Side-chain edits in a nanobody against a TfoX domain protein

The target was a bacterial TfoX N-terminal domain-containing protein.

Target sequence: MGTKGDKLTPVSQAAAEQLVSRLAKVEGISAKKMFGGHGIFHQGKMFGIVDSKGNVYFKVNDSSYKKYAEQDSHKHGKMPYYSVPVKVLENEVTLLEWAWESIEISKL

Starting nanobody, numbered sequentially: ELQLVESGGGLVQAGGSLTVSCAASGFPLSDDLMGWSRQAPGKERELVAMIIDRDYSEYADTVEGRFTISRDNAKNTLYLQMNSLKPEDTAMYYCVADSLLDDTSSENDFDYWGQGTQVTVSG

Backbone model:
């Protein structure tokens, strides 16, 4: 998420709306504005973050960590959320696959 | 019906500590998005702490390192421990909750709000 004191930024709002729209094939995706950024949820479980600068992060566990590390993804603070690589964000099929993985991780 | 009832507010000196509590009834606290929002007189509401993703917490930058949110599911109670309090922390503190079903919402737009507990920091 963003920092306290940040107003809703057009960049964060637009990125969150775009992400939700791009994942619309998955029923139950929603966004909630928090701390200047957005949490991204599937059926009430958070699996993604859009920060105040519009950067997208997905939830990661030990089994998925390697592919994020191979792309030099960085961690969102202390949370197990890692930045989604640009090449993933540029491909709708790949984005959906990585999002589904994080959705499944959120429910463990 | 769901109710959120805060308690523990009061007057405290700058640098002091205070814990506020939120008792929930009518629904379990298990996996829902829960947190604390505050509103100082004449100011917009400000989200200060959330328990998210069951086990993780996020804080506003202005309170990080000073405030700690926690939950006791057996007592169906949410807590906010506030340390190193500053006059700027003076506000009405509200317990908030959201089911997050099918919704895109703005900050501080939660399904459920308590009536609030006043925290006043003098000095």
């Amino acid at each position: 998420m963003g920092t306290k004191g940040d107003k809703l930024t057009p960049v964060s709002q637009a990125a969150a709306e775009q992400l939700v729209s791009r994942l619309a094939k998955v029923e139950g995706i929603s966004a909630k504005k928090m701390f200047g950024g957005h949490g991204i949820f599937h059926q009430g479980k958070m699996f993604g973050i859009v920060d105040s600068k519009g950067n997208v992060y997905f939830k990661v566990n030990d089994s998925s960590y390697k592919k994020y590390a191979e792309q030099d993804s960085h961690k969102h603070g202390k949370m197990p959320y890692y930045s989604v690589p640009v090449k993933v964000l540029e491909n709708e099929v790949t984005l959906l696959e990585w999002a589904w993985e994080s959705i499944e991780i959120s429910k463990l | 019906e769901l109710q959120l009832v805060e308690s523990g507010g009061g007057l405290v000196q700058a640098g002091g500590s205070l814990t506020v509590s939120c008792a929930a009834s009518g629904f379990p606290l298990s996996d829902d998005l829960m947190g604390w929002s505050r509103q100082a007189p004449g100011k917009e509401r400000e989200l200060v702490a959330m328990i998210i993703d069951r086990d993780y917490s996020e804080y506003a930058d202005t309170v990080e390192g000073r405030f700690t949110i926690s939950r006791d599911n057996a007592k169906n109670t949410l807590y906010l421990q506030m340390n190193s309090l500053k006059p700027e922390d003076t506000a009405m503190y509200y317990c908030v909750a959201d089911s997050l079903l099918d919704d895109t919402s703005s900050e501080n737009d939660f399904d459920y709000w308590g009536q609030g507990t006043q925290v006043t920091v003098s000095g």

Every structure and binding effect described here was predicted by computation, not measured.

The first mutant, Tyr56Ile, replaced a CDR2 ring that rested on target Pro80. The edit was predicted to be harmful. No reliable pose emerged, but a branched side chain may cover proline less well than a flat ring does.

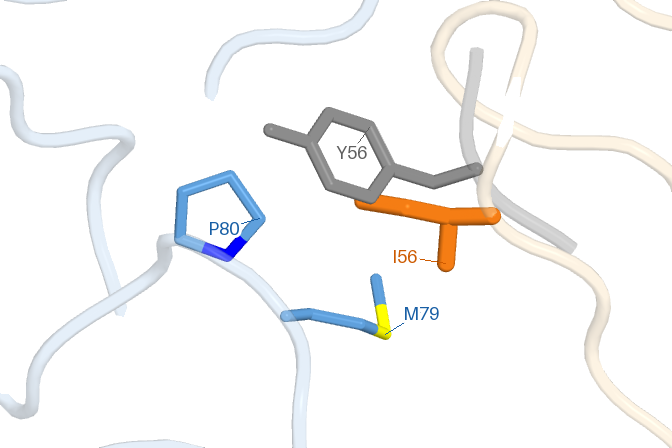
Tyr56Ile near target Met79 and Pro80, with the old side chain gray, the new one orange and target residues blue. The close-ups each come from a single predicted structure, whose polar contacts are dashed; the description keeps to bonds found in a majority of the models.

Ile52Tyr enlarged a CDR2 residue that lay against target Met34, Met46 and Met79. This mutant came out behind the starting design in the prediction. Its placement was uncertain; possibly the methionine cluster could not accommodate a rigid ring with a polar tip.

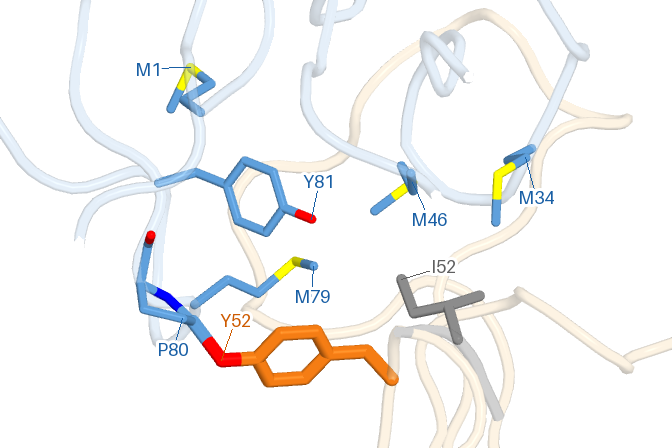
Ile52Tyr among target Met34, Met46, Met79 and Tyr81.

Tyr56His exchanged the ring on target Pro80 for a smaller, more polar one. The calculation disfavored it and gave no dependable pose. Together with Tyr56Ile, this suggested that the site preferred the broad face of tyrosine.

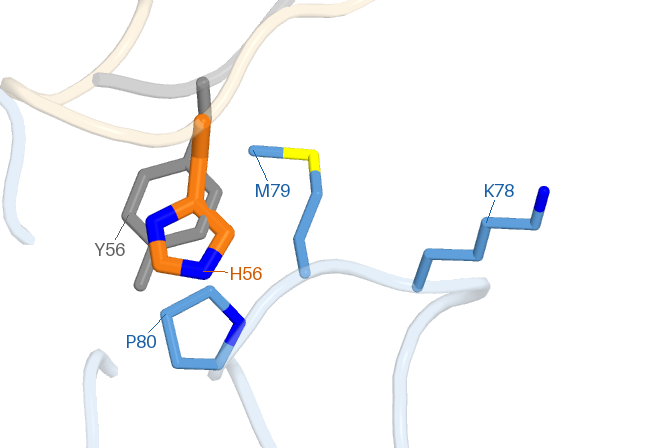
Tyr56His beside target Lys78, Met79 and Pro80.

Leu33Gln/Ser105Glu altered a CDR1 leucine touching target Lys32, Met34 and Phe41, and a CDR3 serine that grazed target Lys32 and Lys33. The result was a predicted loss. A polar amide may have suited the leucine's largely nonpolar surroundings poorly, but the geometry was unresolved and either edit could have been responsible.

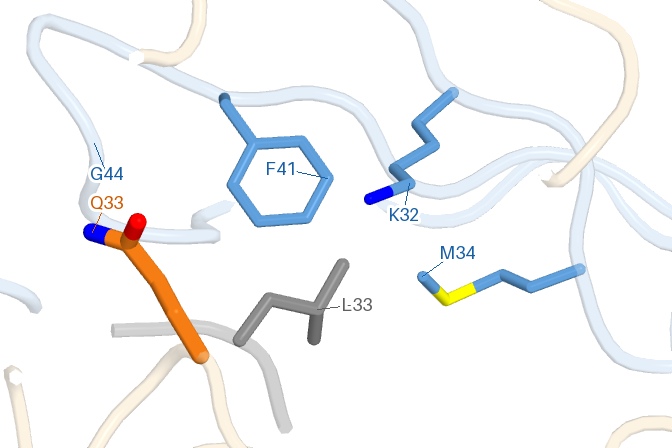
Leu33Gln with target Lys32, Met34, Phe41 and Gly44.

Glu107Gln removed the charge from a CDR3 residue lying against target Lys33. It was predicted to be neutral, and the starting nanobody remained the working design. The charge seemed dispensable, although the mutant could not be placed with confidence.

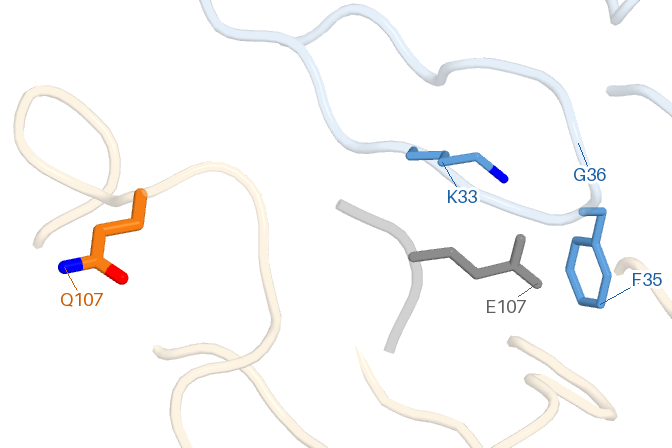
Glu107Gln, laid onto the earlier design's pose, near target Lys33, Phe35 and Gly36.

In Glu58Met/Asp102Val, the outgoing CDR2 glutamate had leaned on target Phe35, whereas the CDR3 aspartate had no consistent partner. The pair brought a large predicted gain and became the working design. Met58 touched target Met1, Phe35 and Met79, while Val102 only brushed target Gly28; binder Leu33 and Ile52 lost contact with target Met34. A flexible, nonpolar side chain plausibly suited these hydrophobic loop residues better than a carboxylate, though neither edit was tested alone.

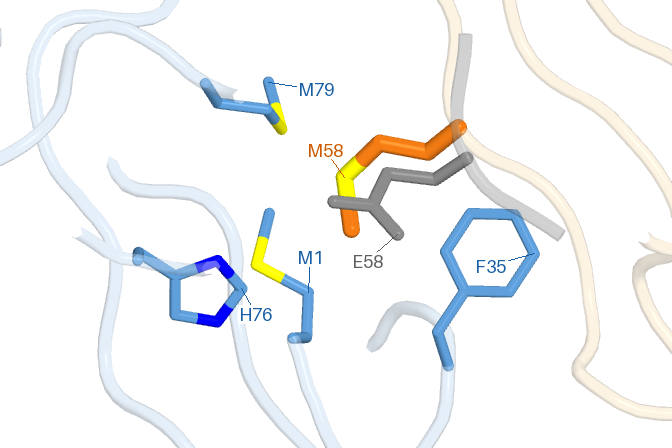
Glu58Met among target Met1, Phe35, His76 and Met79.

Ile52Leu/Ser106Met changed the isoleucine, now against target Met46 and Met79, and a CDR3 serine at the edge of target Lys32. The combination was predicted to be deleterious. Leu52 kept both methionines and Met106 skimmed target Lys33, so the contacts offered no clear explanation.

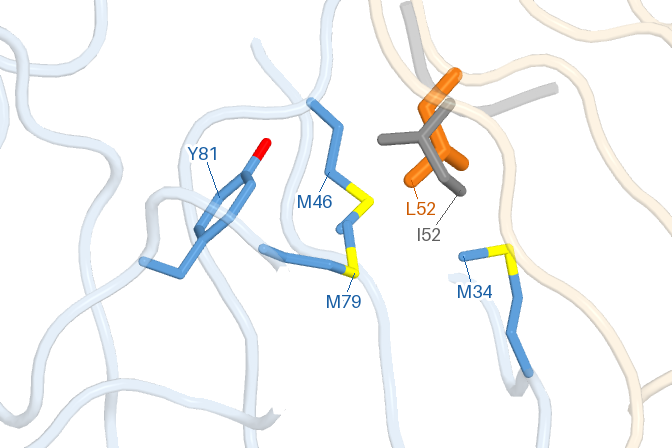
Ile52Leu with target Met34, Met46, Met79 and Tyr81.

Asn108Leu/Phe110Gly replaced CDR3 residues that rested on target Lys33 and Lys32, respectively. The mutant fell far behind in the prediction. Leu108 met target Lys32, Gly110 held no lasting contact, and binder Met58 parted from target Met1. Removing the ring probably cost packing against the lysine's hydrocarbon stem and may have loosened the loop, although Leu108 could have contributed.

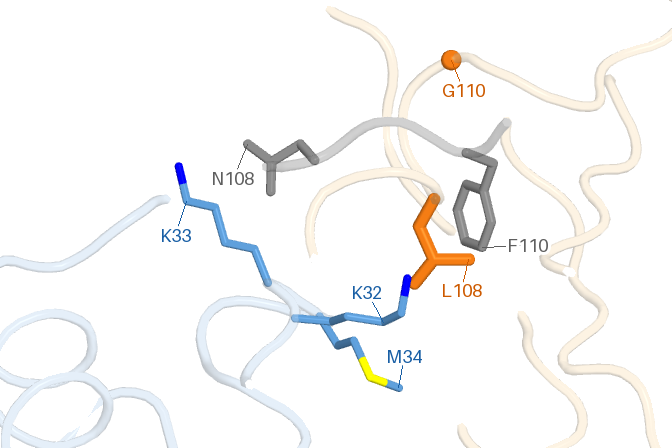
Asn108Leu/Phe110Gly near target Lys32, Lys33 and Met34, with the old binder laid onto the new pose.

Thr104Ile altered a CDR3 residue that had no stable contact with the target. It was predicted to be beneficial and joined the working design. Ile104 reached Glu17 and Val20 on a target helix and Ala31 on a target strand. Binder Leu100 gained contacts with target Lys32, Phe41 and Gly44, while binder Met50 lost target Met34. The longer, nonpolar side chain apparently anchored the loop between helix and strand.

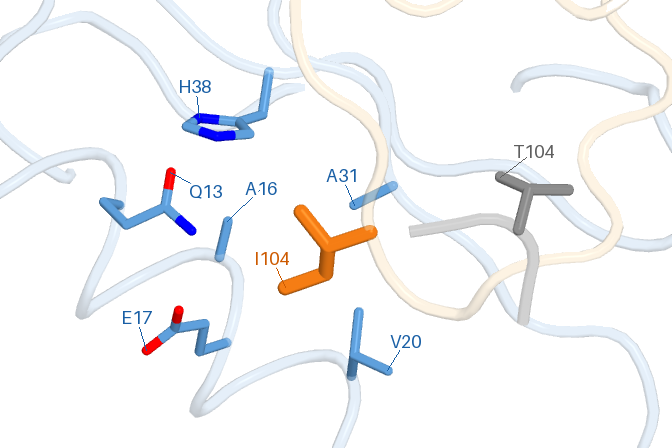
Thr104Ile near target Glu17, Val20 and Ala31, with the old binder laid onto the new pose.

Ile104Leu moved the branch point of the side chain touching target Glu17, Val20 and Ala31. A predicted loss followed. Leu104 no longer reached Val20, and hydrogen bonds disappeared from binder Asp103 and Ser105 to target Ala31 and from binder Ser106 to target Lys32. Since the two side chains are isomers, shape probably governed how the neighboring backbone met the strand.

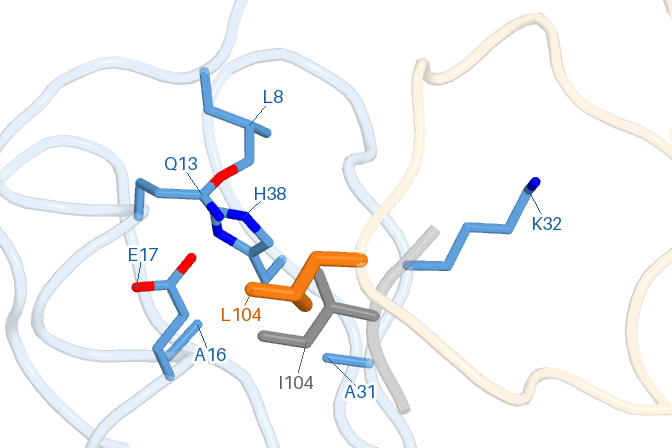
Ile104Leu with target Gln13, Glu17, Ala31 and Lys32.

Ile104Tyr put an aromatic ring in place of the same isoleucine between the target's helix and strand. The calculation disfavored it. Tyr104 lay on target Lys32 instead. Binder Met50 regained target Met34, but binder Leu100 lost target Lys32 and Phe41, and binder Asp103 lost its bond to target Ala31. The ring was presumably too bulky for the isoleucine's niche.

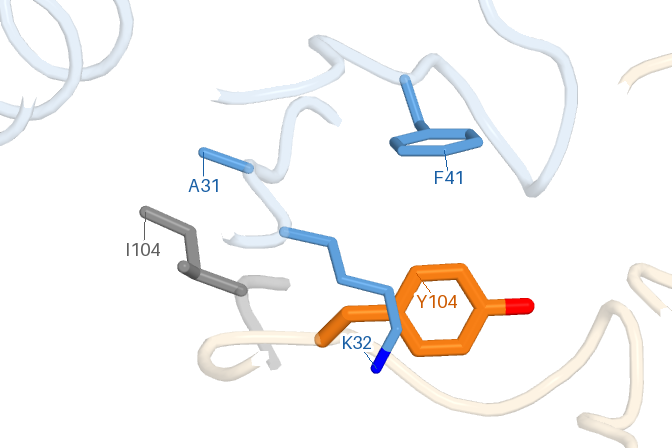
Ile104Tyr near target Ala31, Lys32 and Phe41, with the old binder laid onto the new pose.

Met58Gln/Ile104Leu changed both the methionine on target Met1, Phe35 and Met79 and the isoleucine on target Glu17, Val20 and Ala31. It was predicted to be very harmful. Gln58 lost Met1, Leu104 made only glancing contacts, and the backbone bonds to Ala31 vanished, although binder Asp32 gained a salt bridge to target Lys45. Because Ile104Leu alone had cost less, methionine seemed preferable to the similarly sized but polar glutamine.

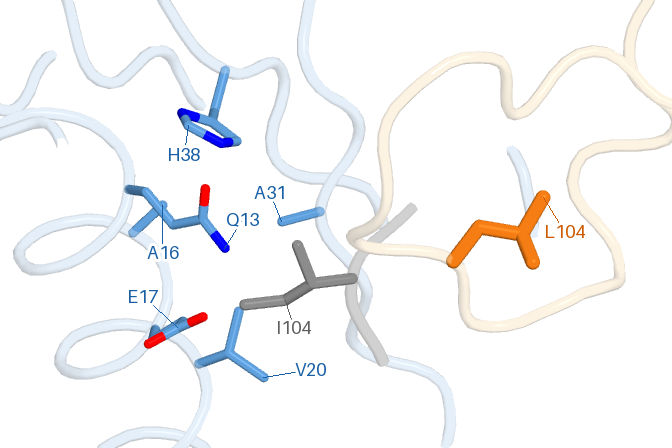
Ile104Leu in the double mutant, near target Glu17, Val20 and Ala31.

Met50Phe/Ser105Asp replaced a CDR2 methionine on target Phe35 and a serine that now shared backbone hydrogen bonds with target Ala31 and Lys33 and also bonded to target Lys32. The calculation strongly disfavored the pair. No trustworthy pose was found, so crowding at Phe35 and disturbed strand pairing both remained conjectures.

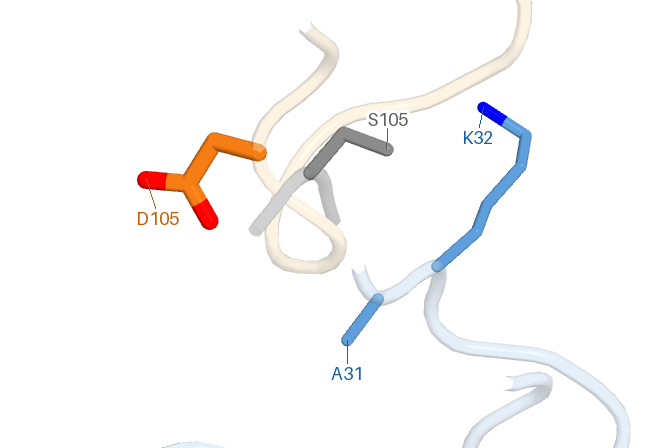
Ser105Asp beside target Ala31 and Lys32.

Ile104Val trimmed one carbon from the side chain on target Glu17, Val20 and Ala31. It came out behind in the prediction. Val104 made no persistent contact, and binder Leu100 lost target Lys32 and Phe41. Valine branches as isoleucine does but, like threonine, was probably too short.

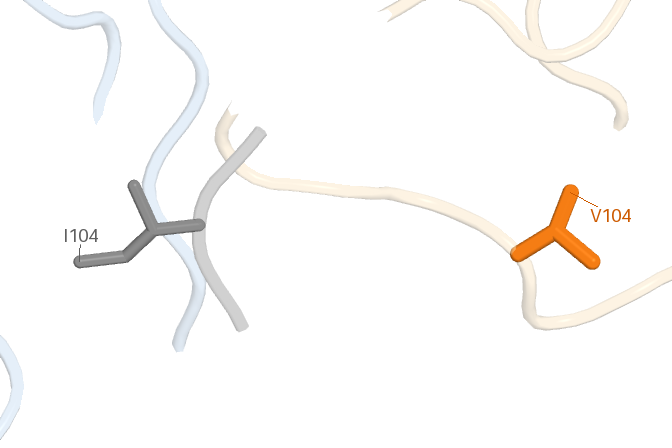
Ile104Val, with the old binder laid onto the new pose and no target residue close enough to draw.

Leu33Met/Asp103Gln edited the leucine on target Lys32 and Phe41 and the CDR3 aspartate whose backbone paired with target Ala31. The mutant was predicted to be harmless but no better, and was not kept. Met33 added target Met34, Gln103 kept the pairing and touched target Val20, and binder Glu107 bonded to the backbone of target Phe35. These additions may have been offset, since binder Ile104 lost target Ala31 and binder Ser105 lost its bond to target Lys32.

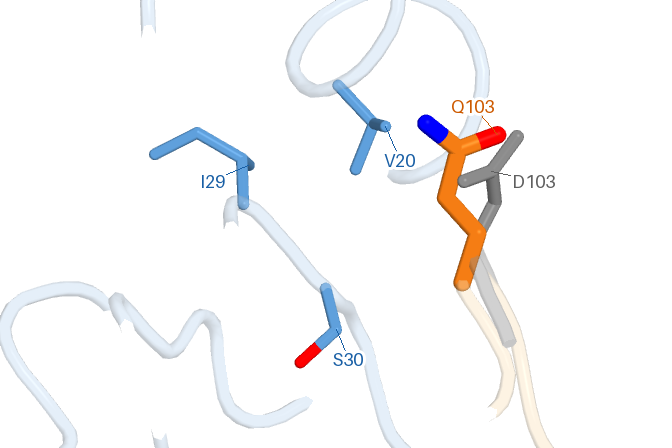
Asp103Gln with target Val20, Ile29 and Ser30.

Asp103Val/Ser106Gly changed two CDR3 residues engaged through backbone hydrogen bonds, with target Ala31 and Lys32 respectively. The pair was predicted to be helpful and entered the working design. Both bonds persisted, binder Ser105 settled against target Lys32, and binder Glu107 bonded to the backbone of target Phe35, while binder Ile104 lost target Ala31. Valine favors extended backbones and glycine permits unusual turns, so the loop may have fitted the strand more easily, but the two effects were not separated.

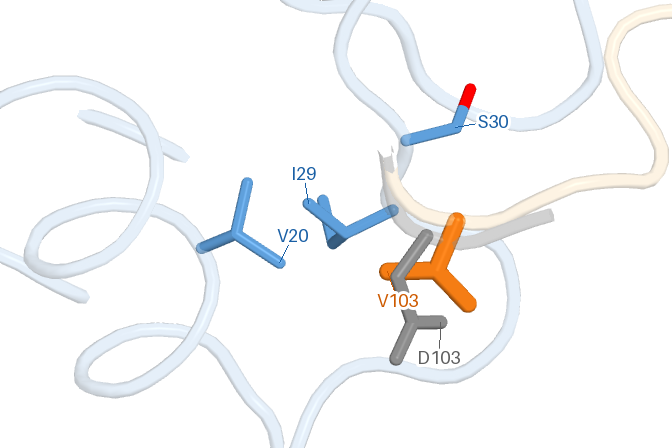
Asp103Val with target Val20, Ile29 and Ser30.

This mutant was the best of the series. It carried Glu58Met/Asp102Val/Asp103Val/Thr104Ile/Ser106Gly, had a confidently modelled interface, and came out far ahead of the start in the prediction.

Final sequence: ELQLVESGGGLVQAGGSLTVSCAASGFPLSDDLMGWSRQAPGKERELVAMIIDRDYSMYADTVEGRFTISRDNAKNTLYLQMNSLKPEDTAMYYCVADSLLVVISGENDFDYWGQGTQVTVSG

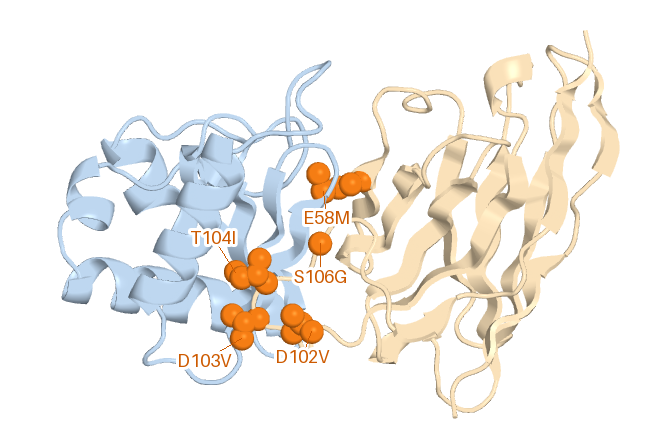
The final complex, with the target pale blue, the binder pale orange and side chains that differ from the start as orange spheres.

The predictions favored a binder that covered the target's hydrophobic patch with nonpolar side chains of suitable size. Framework Leu47 and Ala60 joined CDR2 Met50 and Met58 around target Phe35, binder Ile52 met the methionine cluster, and binder Tyr56 covered target Met79 and Pro80. Target Lys32 formed a second focus, flanked by binder Leu33, Leu100 and Phe110 and salt-bridged to binder Asp98. Along that strand, the calculation favored backbone hydrogen bonding from a CDR3 bearing Val103, Ser105 and Gly106, with Ile104 reaching the target helix.

The changes to avoid, according to the predictions, were shorter, bulkier or differently branched residues at binder position 104, smaller ones at 56, tyrosine at 52 and probably polar residues at 58. Gln33, Phe50, Leu52, Met106, Leu108, Gly110 and acidic residues at 105 also warranted caution, though each appeared only in a disfavored double mutant.